The starting design was a nanobody (VHH) modeled against an HNH endonuclease from Clostridium.

Target sequence: MLKCQICGKPADKHHIVYRSQGGVDFPLNFKYLCSEHHRGKSGPHKNRKLDLLYKVEMQQKLEKLLYKEFYTLDELVNLLQINKGMLKKLLKEYKLYKEGYRSFDVIYRLMGKKKYTEYMLQEYYDFIGNF

Starting nanobody: EVQLVESGGGVVQPGGSLRLSCAASGFTIGDYIMSWVRQAPGKGPEWVSSITPDGSLTLYADSVKGRFTISRDNSKNTLYLQMNSLRPEDTALYYCAKEYLNDPTFEYSSQGTLVTVSS

Residues are numbered sequentially along each chain, without an antibody numbering scheme. All structures and effects on binding were computed, and none was tested experimentally.

The binder's I33, T52, L57 and L59 gathered around L53 on a target helix, while its W47, S50 and E99 lay against target loop residue Y125. Binder V37, P45 and F106 met target F131. Salt bridges joined binder D54, K65 and E99 to target K31, E118 and K49, respectively. This design was the first reference, the running best against which each mutant was compared.

## Mutant 1: position 106

F106->L was predicted to diminish binding. The phenylalanine had rested against target F131, an aromatic pairing that leucine may reproduce poorly, although the mutant could not be placed reliably on the target.

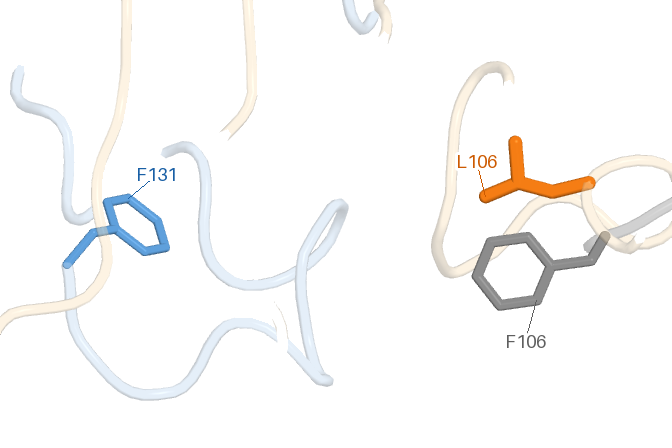
F106->L beside target F131, with the old side chain gray, the new one orange and the target blue. Here and below, any dashes link polar atoms that lie close in one sampled model; only those that persist from model to model count as bonds in the text.

## Mutant 2: position 99

With E99->G, predicted affinity fell sharply. Glycine removed the side chain that had paired with target K49 and leaned on target Y125. That loss was a likely cause, but the mutant's binding geometry remained uncertain.

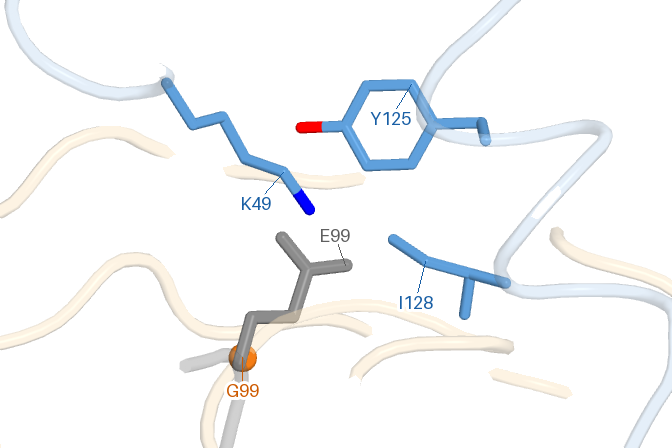
E99->G laid onto the reference pose, near target K49, Y125 and I128.

## Mutant 3: position 28

T28->S was predicted to be harmless, with no clear gain. Neither residue made steady contact with the target, and the reference kept threonine.

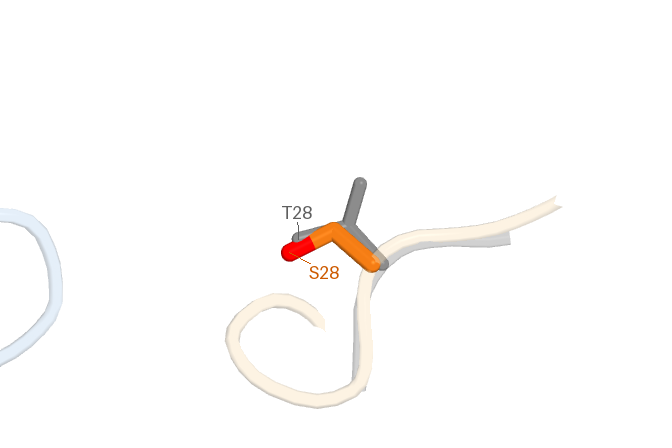
T28->S, with no target residue near enough to draw.

## Mutant 4: positions 33 and 99

I33->M + E99->A was expected to reduce affinity greatly. I33 had nestled among target K49, L50 and L53, and alanine could not supply E99's salt bridge. No dependable pose emerged, and the mutations' effects could not be separated.

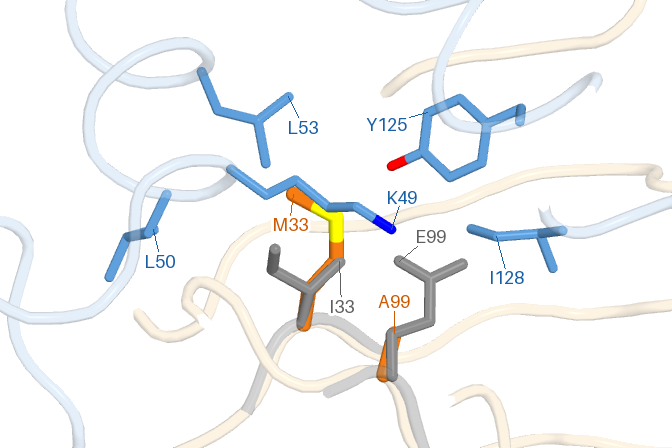
I33->M + E99->A laid onto the reference pose, near target K49, L50, L53 and Y125.

## Mutant 5: position 101

L101->P was predicted to boost binding strongly. Leucine had only grazed target K49, whereas proline settled against target N47. Hydrogen bonds appeared from binder E99 to target Y125, from the binder's Y100 backbone to target K49, and from binder N102 to the target's R48 backbone, although binder F106 lost touch with target F131. The loop seemed to have found a better-fitting shape, and this mutant became the reference.

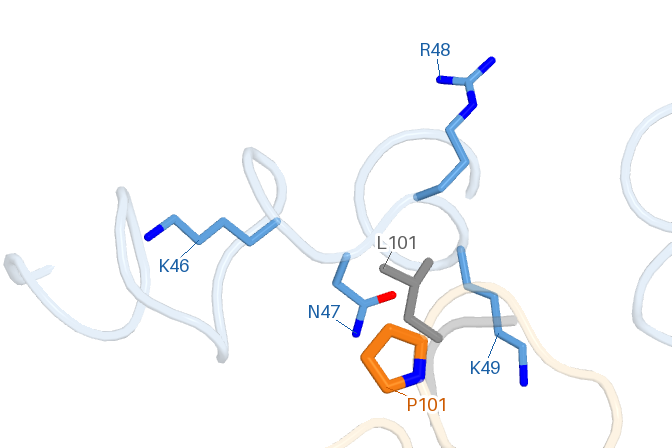
L101->P beside target K46, N47, R48 and K49.

## Mutant 6: position 57

Predicted affinity rose with L57->F. In the reference, leucine touched target L53 and E57; phenylalanine kept those neighbors and also reached target V56 and Q60. The broader ring probably covered more of the helix face. F57 was carried forward.

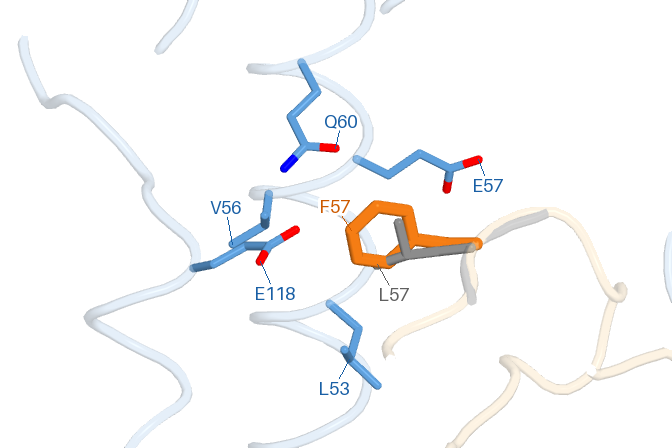
L57->F beside target L53, V56, E57 and Q60.

## Mutant 7: positions 31 and 102

D31->F + N102->E was predicted to be very harmful. F31 lay against target E36, H37 and S42 but lacked aspartate's hydrogen bond to H37, which bonded to the binder's G30 backbone instead. E102 lost asparagine's hydrogen bonds to the target backbone at K46 and R48, and binder Y100 lost its bond to target K49. Either mutation could have contributed.

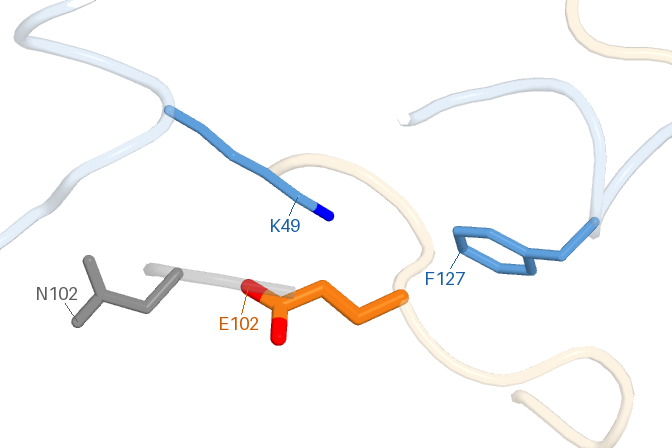
N102->E, with the old binder laid onto the new pose, near target K49 and F127.

## Mutant 8: positions 33 and 100

I33->Q + Y100->Q was predicted to diminish binding substantially. Q33 merely brushed target L53, suggesting that a polar amide suited this leucine-rich patch poorly. The backbone hydrogen bond from position 100 to target K49 disappeared, as did binder E99's contacts with target Y125. Neither mutation was tested alone.

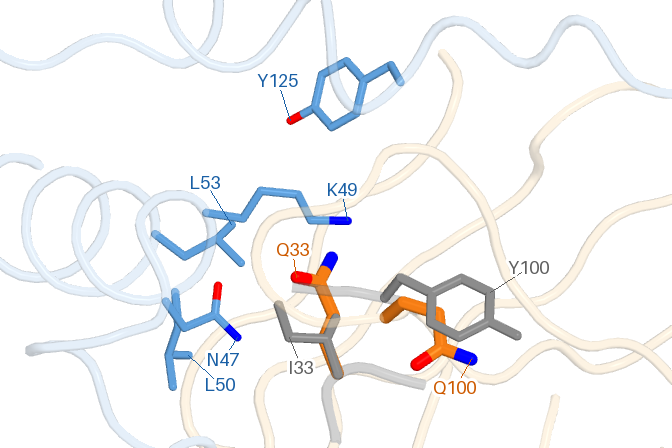
I33->Q + Y100->Q among target N47, K49, L50, L53 and Y125.

## Mutant 9: positions 56 and 105

S56->G + T105->G was expected to enhance affinity. G56 gave up serine's hydrogen bonds to target K31 and E57, while position 105 only skimmed target K49 before and after. Binder D54 also came near the like-charged target E57. These contacts did not explain the gain, though glycine's backbone freedom may have mattered. Both mutations entered the reference.

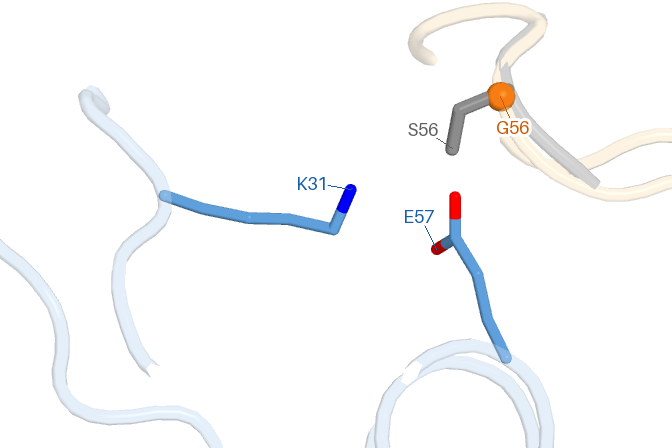
S56->G beside target K31 and E57.

## Mutant 10: positions 33 and 105

After I33->L + G105->E, predicted affinity fell steeply. L33 still met target K49, L50 and L53, and E105 hardly reached K49. The unchanged contacts left the drop unexplained; altered branching at 33 and the loss of glycine at 105 were both possible causes.

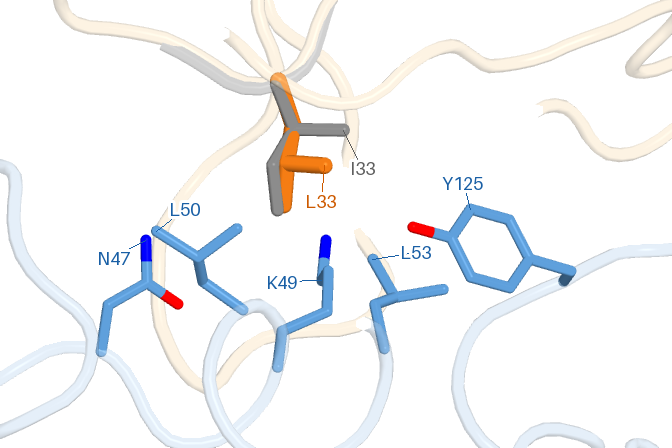
I33->L among target N47, K49, L50, L53 and Y125.

## Mutant 11: positions 57 and 101

F57->T + P101->A was expected to reduce affinity markedly. Threonine hydrogen-bonded to target E57 and the target's L53 backbone but surrendered the ring's broad coverage of the helix. A101 stayed against target N47 while losing the backbone hydrogen bond that P101 made with target K49 in the reference. The new polar contacts apparently could not offset the combined losses.

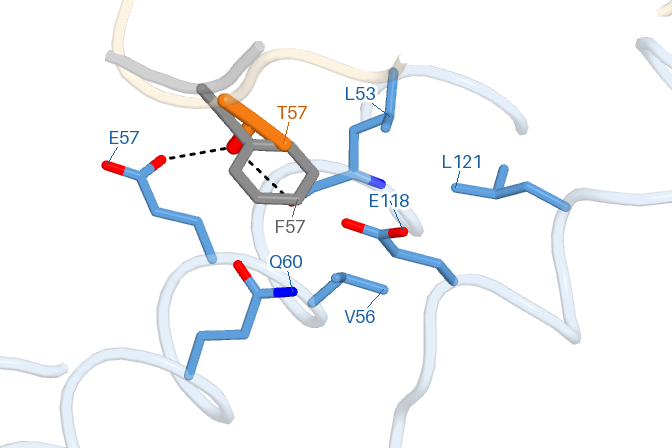
F57->T beside target L53, V56, E57 and Q60.

## Mutant 12: position 57

F57->S alone was predicted to be very harmful. Serine touched target E57 but no longer reached target L53, V56 or Q60. Together with the earlier gain from leucine to phenylalanine, this suggested that the site rewarded a large nonpolar surface.

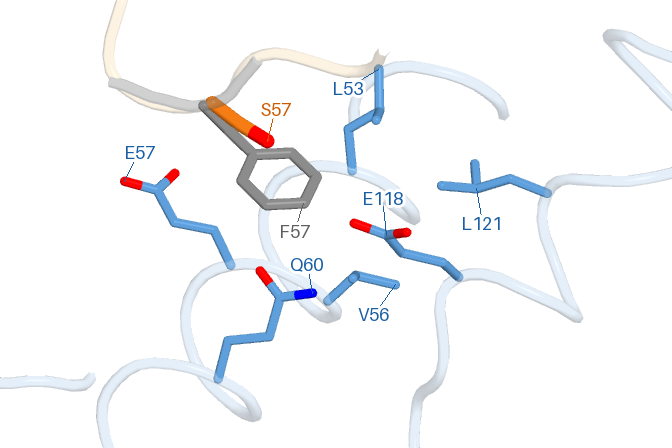
F57->S beside target L53, V56, E57 and Q60.

## Mutant 13: position 56

G56->E was predicted to diminish binding. Where glycine had scarcely met target E57, glutamate placed a negative charge close to it. Repulsion was a plausible cause, even though binder D54 no longer sat near that residue.

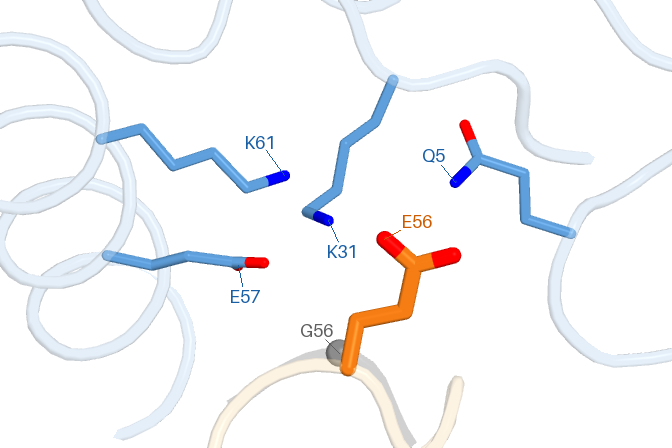
G56->E near target Q5, K31, E57 and K61.

## Mutant 14: position 53

Predicted affinity fell with P53->L. Both side chains rested on target I6 and L50. Binder D54 gained contact with I6 and moved clear of target E57, but binder N74 lost its hydrogen bond to the I6 backbone. Proline may have held the loop in a more favorable shape.

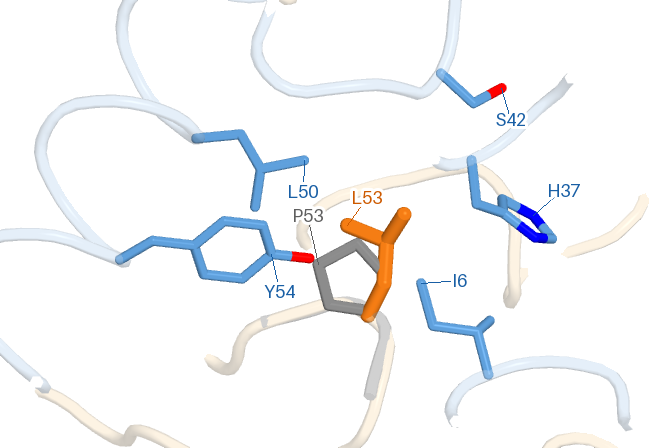
P53->L among target I6, H37, S42, L50 and Y54.

## Mutant 15: position 31

D31->Y was expected to reduce affinity. Like phenylalanine earlier, tyrosine lay against target E36, H37 and S42, and the hydrogen bond to H37 passed to the binder's G30 backbone. Binder N74 also lost its bond to target I6. A small hydrogen-bonding side chain seemed to suit this spot better than a ring.

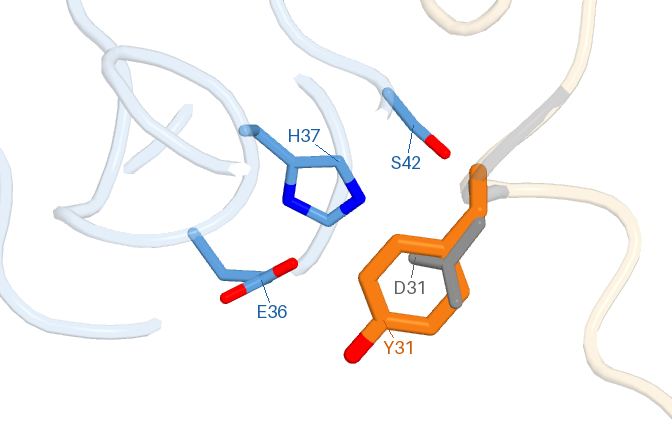
D31->Y beside target E36, H37 and S42.

## Mutant 16: position 101

P101->Y left predicted affinity about the same. Tyrosine lost the backbone hydrogen bond with target K49 but kept contact with target N47 and extended to target K41 and S42, perhaps an even trade. The reference retained proline.

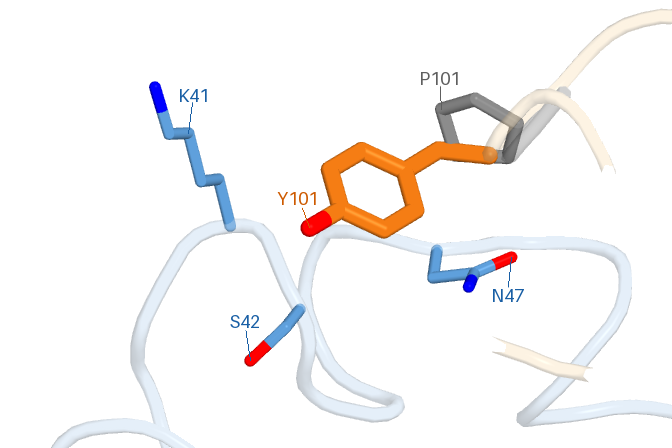
P101->Y beside target K41, S42 and N47.

## Mutant 17: position 106

F106->E was predicted to be harmful. In this reference, F106 sat against target Y125 and F131, whereas glutamate held no lasting contact. A charged group was probably a poor partner for those aromatic rings.

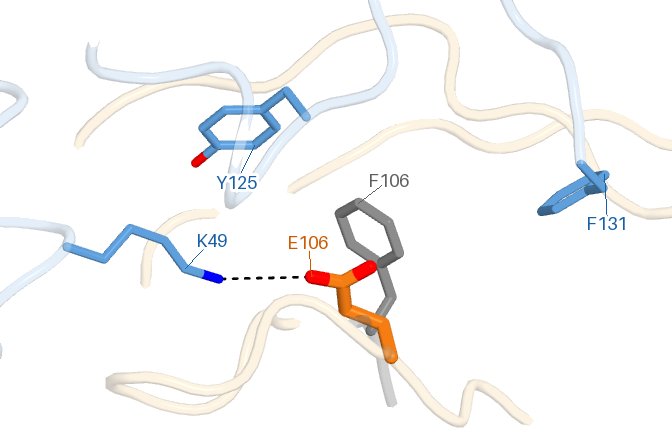
F106->E near target K49, Y125 and F131.

## Overall result

The best design was mutant 9, carrying S56->G + L57->F + L101->P + T105->G. It was predicted to bind far better than the start, and its interface was modeled with confidence.

Final nanobody: EVQLVESGGGVVQPGGSLRLSCAASGFTIGDYIMSWVRQAPGKGPEWVSSITPDGGFTLYADSVKGRFTISRDNSKNTLYLQMNSLRPEDTALYYCAKEYPNDPGFEYSSQGTLVTVSS

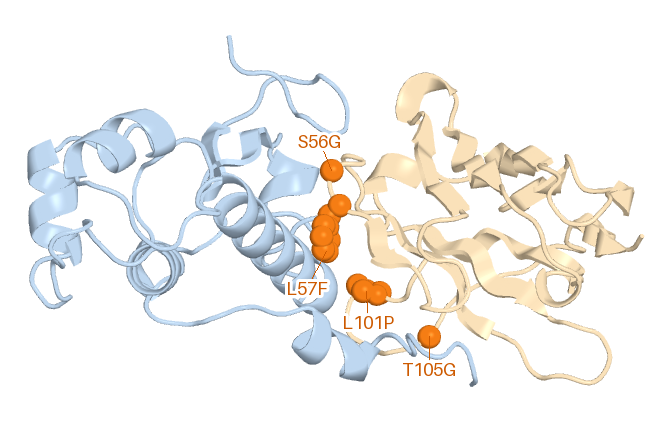
The final complex, with the target pale blue, the binder pale orange and side chains that differ from the start as orange spheres.

The predictions favored a binder that covered the target helix around L53 with nonpolar side chains, notably isoleucine at 33 and phenylalanine at 57. They also favored glutamate at 99 for target K49 and Y125, and phenylalanine at 106 for target Y125 and F131. Along target K46 to K49, the preferred binder loop made hydrogen bonds through its backbone and N102, with proline or tyrosine serving about equally at 101. Elsewhere on the binder, aspartate at 31, proline at 53 and the glycines at 56 and 105, introduced only as a pair, fared best.

The predictions disfavored small polar residues at binder position 57, removal of the acid at 99, a bulky ring at 31, and negative charge at 56 or 106. Every replacement of I33 also fared badly, but each came with another mutation, so that preference was less certain.